Side-chain swaps in a nanobody against a nuclear transport factor 2 family protein

The site on this nuclear transport factor 2 family protein from Streptosporangiales mixes greasy phenylalanines and leucines with charged side chains and exposed backbone. A binder has to cover the nonpolar surface without leaving polar groups stripped of water and short of partners. The binder here is a 112-residue nanobody. All structures and binding effects below are computed, not measured.

Target sequence, possibly one domain of the protein: MTDIVTDLLRAEARRDVTSMAALLADDVVFEMPFAEPPSSVHGREALQKLLEEFLHGFYTEFTLHDIEVTPAHENGKYFAEYNSTGKAAAKDHEYRQRYAAVFQVHDGKITTWREYFNPLPLRAALA

Starting nanobody: EVQLVESGGGLVQAGGSLRLSCVASGITDIPDLIAWYRQPPGNERDWVATIEDDKINYADSVKGRFTVSRDNAKNTLYLQMNSLEPEDTATYYCWDVDTMIWGQGTLVTVSS

Predicted complex (target, then binder):
Amino acid sequence: MTDIVTDLLRAEARRDVTSMAALLADDVVFEMPFAEPPSSVHGREALQKLLEEFLHGFYTEFTLHDIEVTPAHENGKYFAEYNSTGKAAAKDHEYRQRYAAVFQVHDGKITTWREYFNPLPLRAALA
Amino acid sequence: EVQLVESGGGLVQAGGSLRLSCVASGITDIPDLIAWYRQPPGNERDWVATIEDDKINYADSVKGRFTVSRDNAKNTLYLQMNSLEPEDTATYYCWDVDTMIWGQGTLVTVSS
């Protein structure tokens, strides 16, 4: 059996935002501590819009791979690491990222998704 | 909450000009790194231009016709679009890569 976090990340690898949204709580919080300033998105509808803007707007090509999900001691808490490879800006400009993330799951839905990304390769992808 | 707001879109004849604005709402200064993207009807978003401080890069399809400028006193970024062609028809977005915030978009329609 796979856990809900693995299911979410596999849906992201397919750029399938509809399937991702089905796993999110109505009041989900998505956090980006390494955004500047640090930012968060509240609610499934707002998060679904952000995911669509990235997976189908920012990325012209996208894959997610090397997905590792580890249950924490706290019930419903998960740690994850995963890579993305894609193209984001002018033609042939490859963008690679490795993420660390913390998830909270309650009543079979993801309630918190805190994602740490490296801002340096993201900025370089647009330069 | 800080949001980027695009404005200045509209209907223009081929060969015409428009100036788009990107304004950061709230108390945050306009960011040092912003990208303009556009989404033609029925297509995915395409990169148009990026400004980082005073360094500006343009997509080949708009080079020489589009100019990005920054007015820090007005907390505003501009996209001046000259010699518009029907293929420039799209919804235009400004994006702040550091905050991961996309603008709402403003529609530009270029008629022949």
């Amino acid at each position: 059996m796979t856990d809900i976090v693995t299911d979410l990340l596999r849906a992201e690898a397919r750029r399938d935002v509809t399937s991702m949204a089905a796993l999110l709580a109505d009041d989900v919080v998505f956090e980006m501590p390494f955004a500047e300033p640090p930012s968060s998105v509240h609610g499934r509808e707002a998060l679904q819009k952000l995911l669509e803007e990235f997976l189908h707007g920012f990325y012209t090509e996208f894959t997610l791979h090397d997905i590792e999900v580890t249950p924490a001691h706290e019930n419903g808490k998960y740690f994850a690491e995963y890579n993305s490879t894609g193209k984001a800006a002018a033609k042939d400009h490859e963008y690679r990222q490795r993420y660390a993330a913390v998830f909270q799951v309650h009543d079979g839905k993801i309630t918190t998704w805190r994602e740490y990304f490296n801002p340096l390769p993201l900025r370089a992808a647009l330069a | 909450e800080v949001q980027l707001v695009e404005s200045g879109g509209g209907l223009v004849q081929a060969g015409g000009s428009l100036r788009l604005s990107c304004v950061a709402s709230g108390i945050t200064d306009i960011p040092d790194l912003i990208a303009w993207y556009r989404q033609p009807p029925g297509n995915e978003r395409d990169w148009v231009a990026t400004i980082e401080d005073d360094k500006i890069n343009y997509a080949d399809s708009v080079k020489g016709r589009f100019t990005v400028s920054r007015d820090n006193a007005k907390n505003t970024l501009y996209l001046q679009m000259n010699s518009l062609e029907p293929e420039d028809t799209a919804t235009y977005y400004c994006w702040d890569v550091d905050t991961m915030i996309w603008g709402q978009g403003t529609l530009v329609t270029v008629s022949s």

Numbering is sequential along each chain, not by an antibody scheme. At the start, the binder's CDR3 lays Trp95, Val97 and Met100 against target Met32, Phe54, Phe58, Phe117, Leu122 and Leu126. Binder Asp32 in CDR1 and Asp98 in CDR3 form salt bridges with Arg123, on a target helix. Every swap is in the binder, and each variant is built on and compared with the template, the best design so far.

Carrying p.Glu52Gln+p.Met100Val, the nanobody is predicted to bind more strongly than the starting design. CDR2 position 52 only grazes target Arg123 and Ala127, with or without its charge. Val100 keeps methionine's contacts with target Met32, Phe54 and Phe117 but no longer reaches Leu122, and binder Thr99 loses its backbone hydrogen bond to target Ser39. These contacts do not explain the gain, and neither swap can be credited alone. Both enter the template.

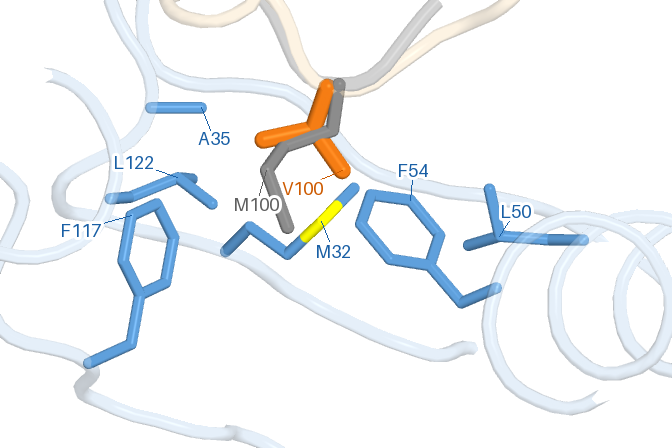
The p.Met100Val swap, with the old side chain gray, the new one orange, and target residues including Met32, Phe54 and Phe117 blue. Each close-up shows one of several predicted models, with close polar atoms joined by dashes; the text follows the consensus of the predictions, so the two can differ.

In predicted binding, the p.Leu33Tyr+p.Val100Ala variant is severely impaired. No reliable pose emerges. In the template, CDR1 Leu33 rests on target Arg123 and Leu126, and Val100 on target Met32, Phe54 and Phe117. Tyrosine may crowd the first spot, or alanine may underfill the second. The template stays.

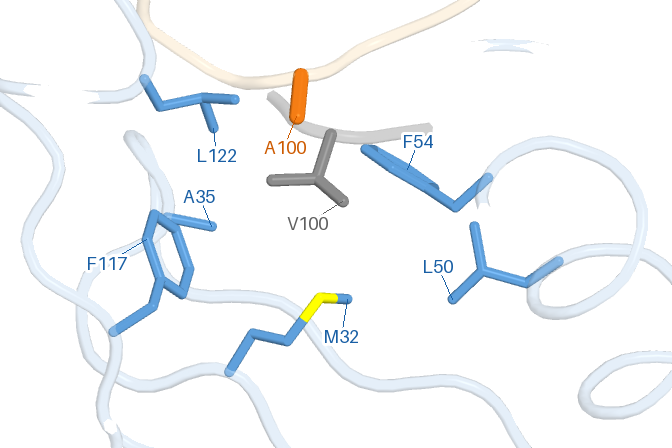
The p.Val100Ala swap, laid onto the template's pose, near target Met32, Phe54 and Phe117.

With p.Asp32Leu+p.Asp98Tyr, computed binding is far down on the template. Both carboxylates that paired with target Arg123 are gone, and the model cannot place the binder with confidence. Leaving that positive charge unanswered is a plausible cause, though tyrosine's bulk could contribute. Neither swap is kept.

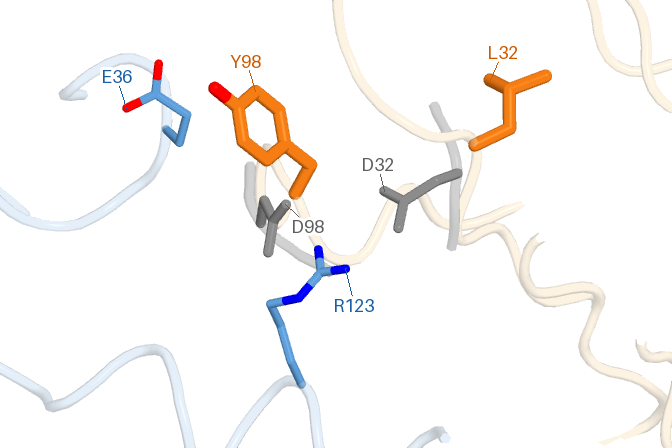
The p.Asp32Leu+p.Asp98Tyr swaps, laid onto the template's pose, with target Glu36 and Arg123.

For p.Asp98Arg+p.Thr99Lys, the predicted outcome is a large loss of affinity. Binder Asp98 had a salt bridge to target Arg123 and a backbone-to-backbone hydrogen bond with Glu36, while Thr99 only brushed the target near Ala35, Glu36 and Ser39. The variant has no dependable pose, perhaps because the added positive charges repel Arg123. It is set aside.

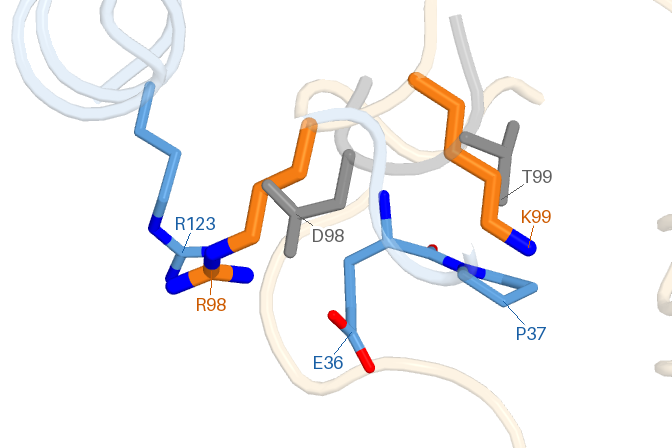
The p.Asp98Arg+p.Thr99Lys swaps, laid onto the template's pose, with target Glu36, Pro37 and Arg123.

Carrying p.Trp95Leu+p.Thr99Ala, the nanobody is probably a stronger binder than the template. Leu95 retains tryptophan's contacts with target Phe54 and Phe58 but gives up Leu126, and Ala99 restores the backbone hydrogen bond to target Ser39. Binder Tyr37 and Val97 now meet target Phe58, and Val100 meets target Leu50, although binder Thr50 loses its hydrogen bond to the backbone of target Leu126. Smaller side chains may let their neighbors settle closer. The pair is carried forward, with the share of each unknown.

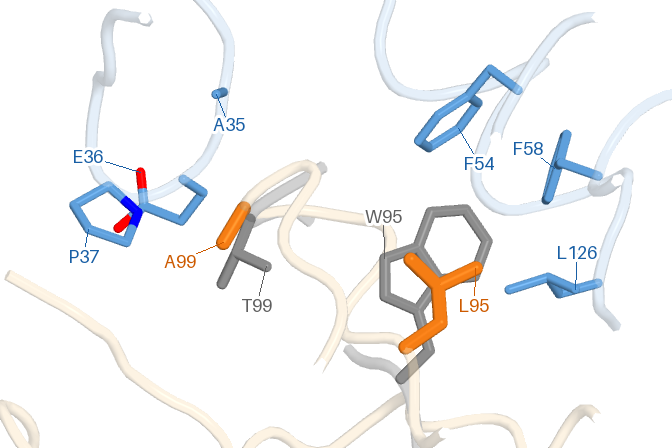
The p.Trp95Leu+p.Thr99Ala swaps, with target Glu36, Phe54, Phe58 and Leu126.

Modelled binding of the p.Leu33Arg variant is badly impaired, and its pose is uncertain. Leucine offered a nonpolar surface to target Arg123 and Leu126. Arginine would put a long, positive side chain beside another arginine, which probably suits neither the shape nor the charge of this spot. Leu33 stays.

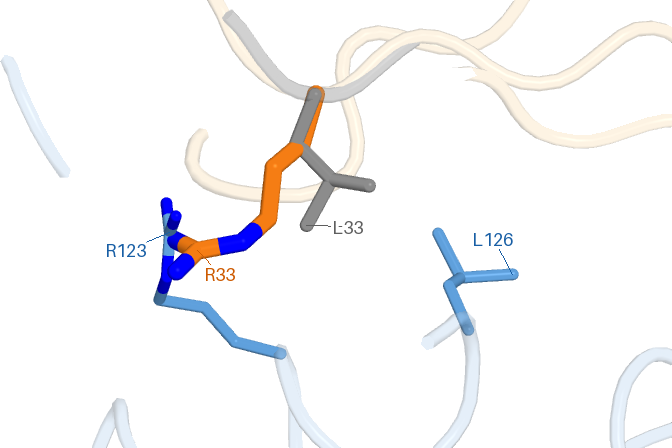
The p.Leu33Arg swap, laid onto the template's pose, with target Arg123 and Leu126.

With p.Leu33Asn+p.Leu95Gly, predicted binding falls far below the template's. No convincing pose is found. Asparagine is close to leucine in size but polar, a likely poor match for target Leu126, and glycine removes the side chain that covered target Phe54 and Phe58. Either could be responsible, and both are dropped.

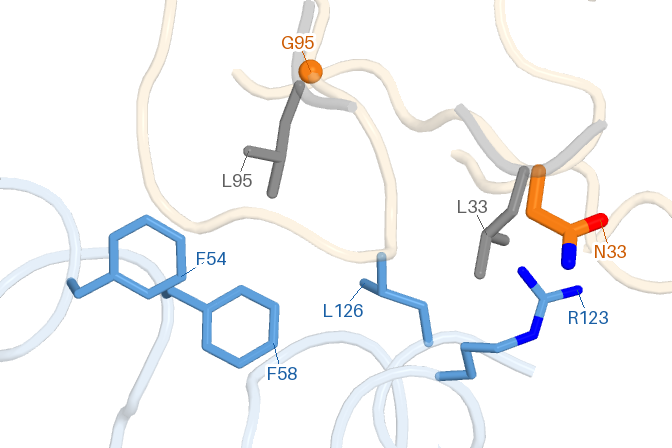
The p.Leu33Asn+p.Leu95Gly swaps, laid onto the template's pose, with target Phe54, Phe58, Arg123 and Leu126.

For p.Asn57Trp, the prediction is essentially no change in affinity. This CDR2 position goes from grazing target Ala127 to lying against it. Binder Gln52 also reaches Ala127 and Thr50 regains its hydrogen bond, but Leu33 slips off target Leu126. Extra contact at the end of the target chain seems to buy little, and the template stands.

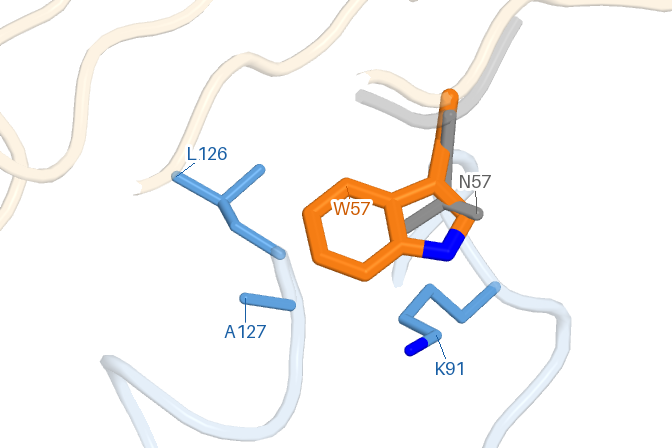
The p.Asn57Trp swap, with target Lys91, Leu126 and Ala127.

Carrying p.Val97Ile, the nanobody is expected to bind more tightly than the template. Valine touched target Phe58, Leu122 and Leu126, and isoleucine, one carbon larger, adds Phe54. Binder Leu95 cedes its own contact with Phe54, and Val100 leaves target Leu50. The extra carbon probably fills space among these nonpolar residues while preserving valine's branched shape. Ile97 joins the template.

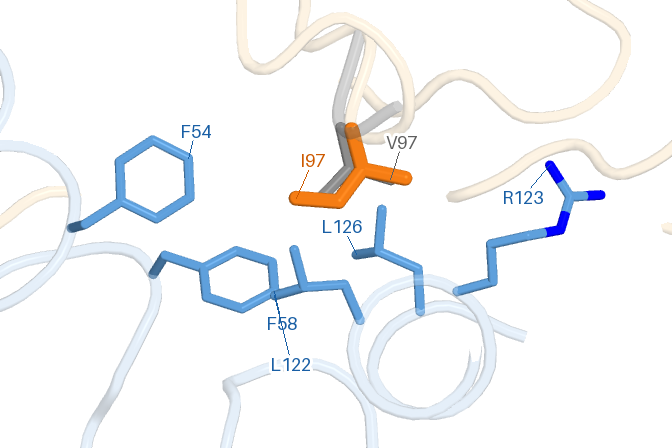
The p.Val97Ile swap, with target Phe54, Phe58, Leu122 and Leu126.

In predicted binding, the p.Gln52Glu+p.Asn57Asp variant is impaired. Both CDR2 positions had little or no steady contact, and now Glu52 forms a salt bridge with target Arg123 and Asp57 with target Lys91. The contacts do not account for the loss, though charged groups can cost as much to pull from water as their pairing returns. The template is unchanged.

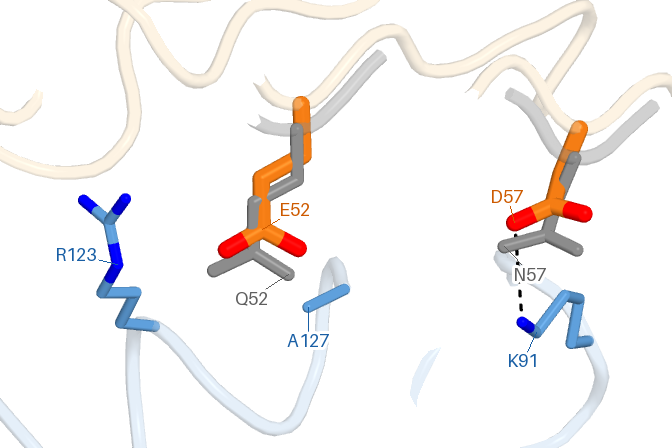
The p.Gln52Glu+p.Asn57Asp swaps, with target Lys91, Arg123 and Ala127.

With p.Ala35Leu+p.Ile97Phe, computed binding drops sharply, and no trustworthy pose remains. CDR1 Ala35 and CDR3 Ile97 both bear on target Leu126 in the template. Enlarging the two together probably overfills the space against that helix, so greasiness alone does not seem to suffice. Neither is adopted.

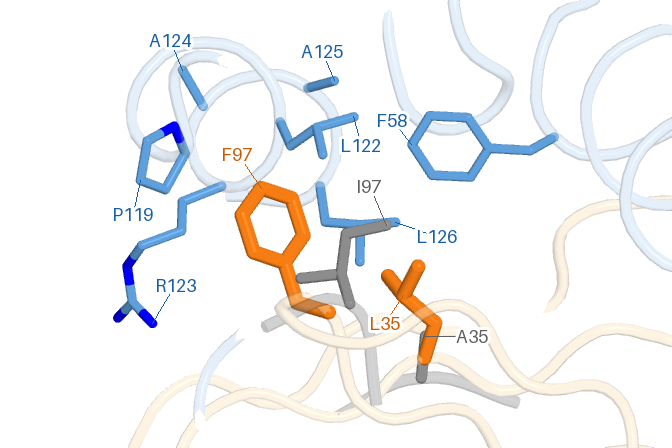
The p.Ala35Leu+p.Ile97Phe swaps, laid onto the template's pose, with target Phe58, Leu122 and Leu126.

For p.Asn57Asp alone, predicted affinity is about unchanged. Where asparagine had no steady partner, aspartate again pairs with target Lys91. Binder Trp47 also meets that lysine, but binder Lys55 comes close to it with the same charge, which may offset the benefit. Asn57 stays.

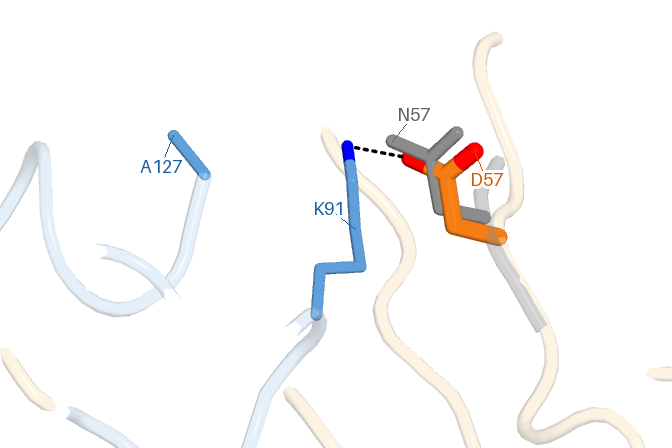
The p.Asn57Asp swap, with target Lys91 and Ala127.

Carrying p.Ile30Leu, the nanobody probably binds much like the template. Neither isomer at this CDR1 position makes lasting contact with the target, so the change in branching presumably goes unfelt. It is not kept.

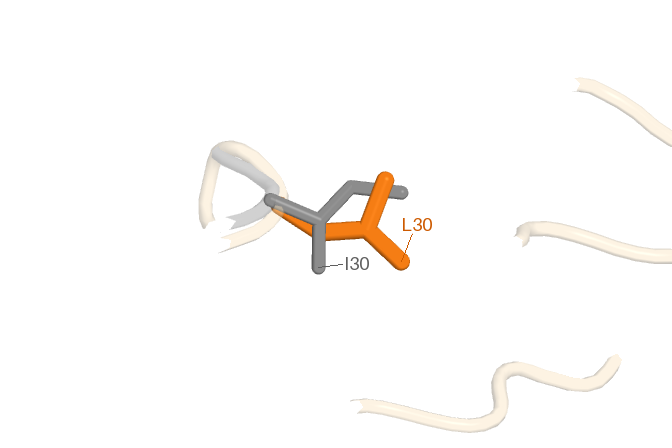
The p.Ile30Leu swap, with no target residue close enough to draw.

Modelled binding of the p.Asp98Ile+p.Val100Ile variant is greatly impaired, with no secure pose. Isoleucine at 98 cannot pair with target Arg123 as aspartate did, and at 100 it adds bulk against target Met32, Phe54 and Phe117. The lost charge is the likelier cause, since the longer methionine once fit at 100, but the two are not separated. The template holds.

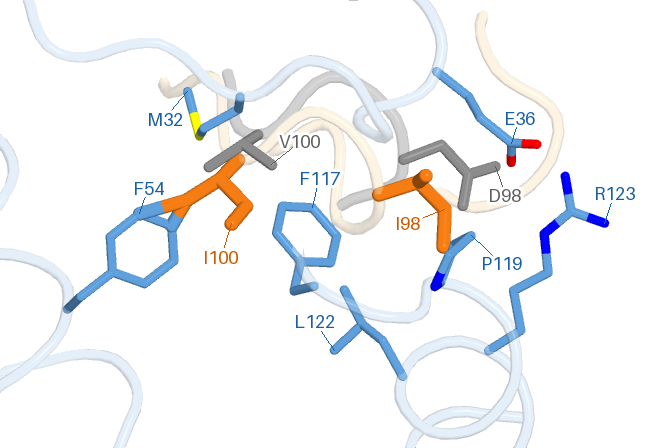
The p.Asp98Ile+p.Val100Ile swaps, with target Met32, Phe54, Phe117 and Arg123.

With p.Asp98Gln, predicted binding is far below the template's. Glutamine keeps the backbone hydrogen bond to target Glu36 and still hydrogen-bonds to Arg123, but the salt bridge and close packing are gone. Binder Ala99 also loses target Ser39 and Tyr37 loses target Leu126, while Arg45 picks up target Gly57 and Leu95 regains Phe54. This lone swap suggests that a neutral hydrogen bond cannot replace the short, charged aspartate, in line with every earlier replacement here. Asp98 stays.

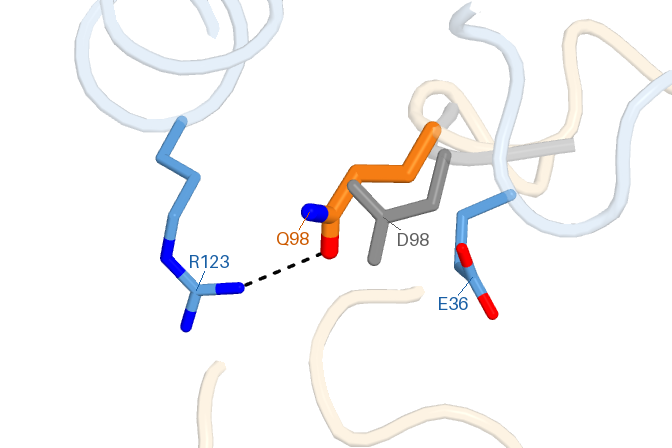
The p.Asp98Gln swap, with target Glu36 and Arg123.

For p.Ile34Leu+p.Gln52Glu, the expected outcome is no real change in affinity. CDR1 position 34 stays clear of the target, while Glu52 turns a glancing contact into a salt bridge with target Arg123. That arginine already has binder Asp32 and Asp98 as partners, so another carboxylate may add little. The pair is not carried forward.

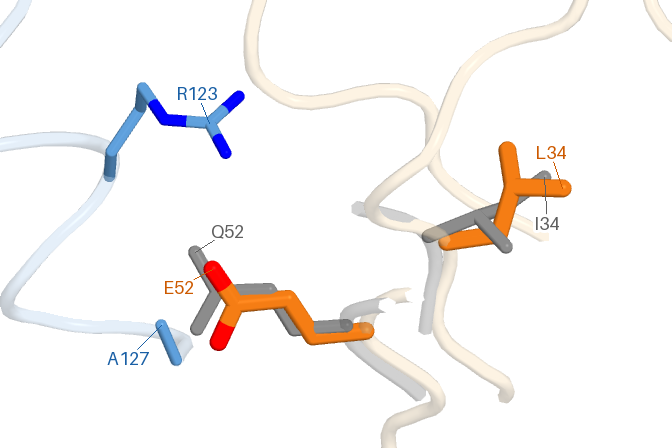
The p.Ile34Leu+p.Gln52Glu swaps, with target Arg123 and Ala127.

Carrying p.Ile97Lys+p.Asp98Thr, the nanobody is predicted to be a much weaker binder than the template. Its placement is unresolved. Lysine would bury a charge where isoleucine sat among target Phe54, Phe58, Leu122 and Leu126, and threonine forfeits the salt bridge to Arg123. Either might be enough, and both are discarded.

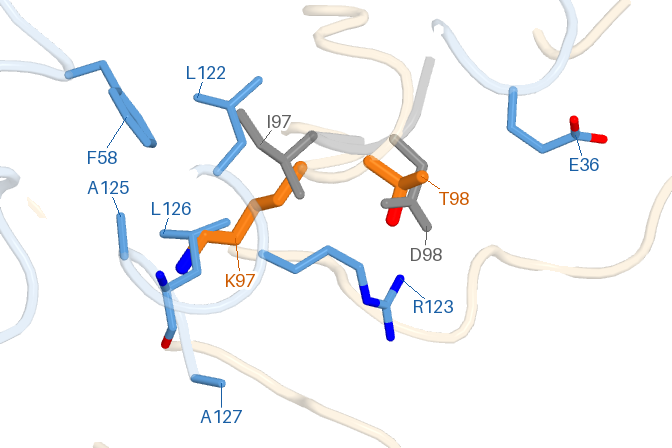
The p.Ile97Lys+p.Asp98Thr swaps, laid onto the template's pose, with target Phe58, Leu122, Arg123 and Leu126.

In predicted binding, the p.Asp29Pro variant is about level with the template. This CDR1 position has no steady target contact before or after, which may be why losing a charge and stiffening the backbone matter so little. The template is retained.

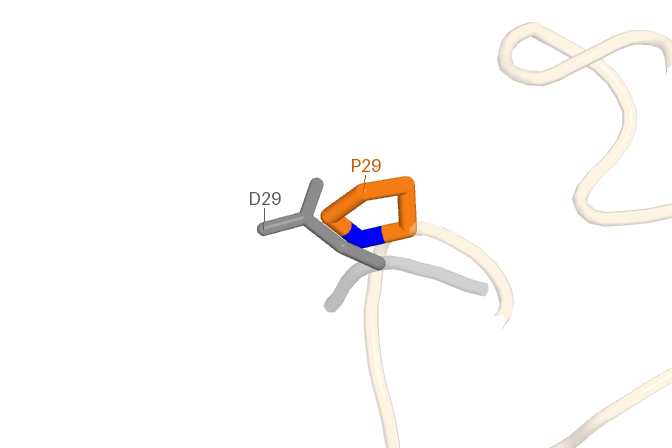
The p.Asp29Pro swap, with no target residue close enough to draw.

The best design overall is p.Glu52Gln+p.Trp95Leu+p.Val97Ile+p.Thr99Ala+p.Met100Val. It is predicted to bind far better than the start, with a confidently modelled interface.

Final nanobody: EVQLVESGGGLVQAGGSLRLSCVASGITDIPDLIAWYRQPPGNERDWVATIQDDKINYADSVKGRFTVSRDNAKNTLYLQMNSLEPEDTATYYCLDIDAVIWGQGTLVTVSS

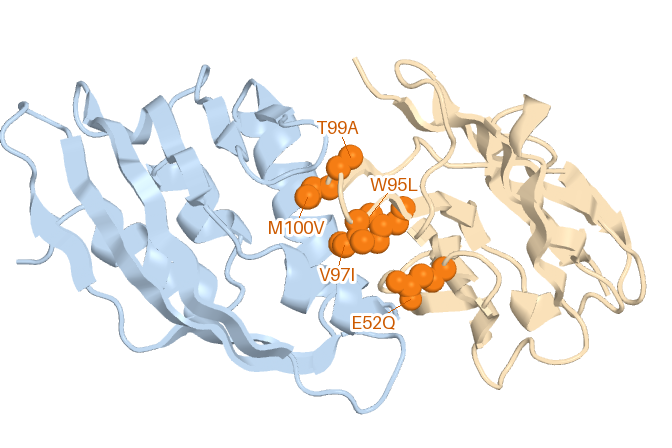
The whole final complex, with the target pale blue, the binder pale orange, and side chains that differ from the start as orange spheres.

For this target, the predictions favor medium-sized aliphatic side chains in CDR3: Leu95 on target Phe58, Ile97 among Phe54, Phe58, Leu122 and Leu126, and Val100 against Met32, Phe54 and Phe117. Of these, only the gain from Ile97 is shown by a lone swap. They favor aspartate at binder position 98, pairing with target Arg123 while its backbone and that of Ala99 bond to target Glu36 and Ser39. In CDR1, they favor keeping Leu33 against target Arg123 and Leu126, along with Asp32 and the small Ala35, though those two are changed only alongside other swaps. Binder framework residues Tyr37, Glu44, Arg45, Trp47 and Trp102 complete much of the interface and go untested.

The predictions argue against removing the charge at 98 or putting a positive one at 33. Less certainly, since the evidence comes from pairs, they disfavor overfilling, hollowing out or charging the nonpolar center. Added salt bridges from binder positions 52 and 57 bring no predicted gain, and together a loss, while the swaps at 29, 30 and 34, away from the target, appear to make little difference.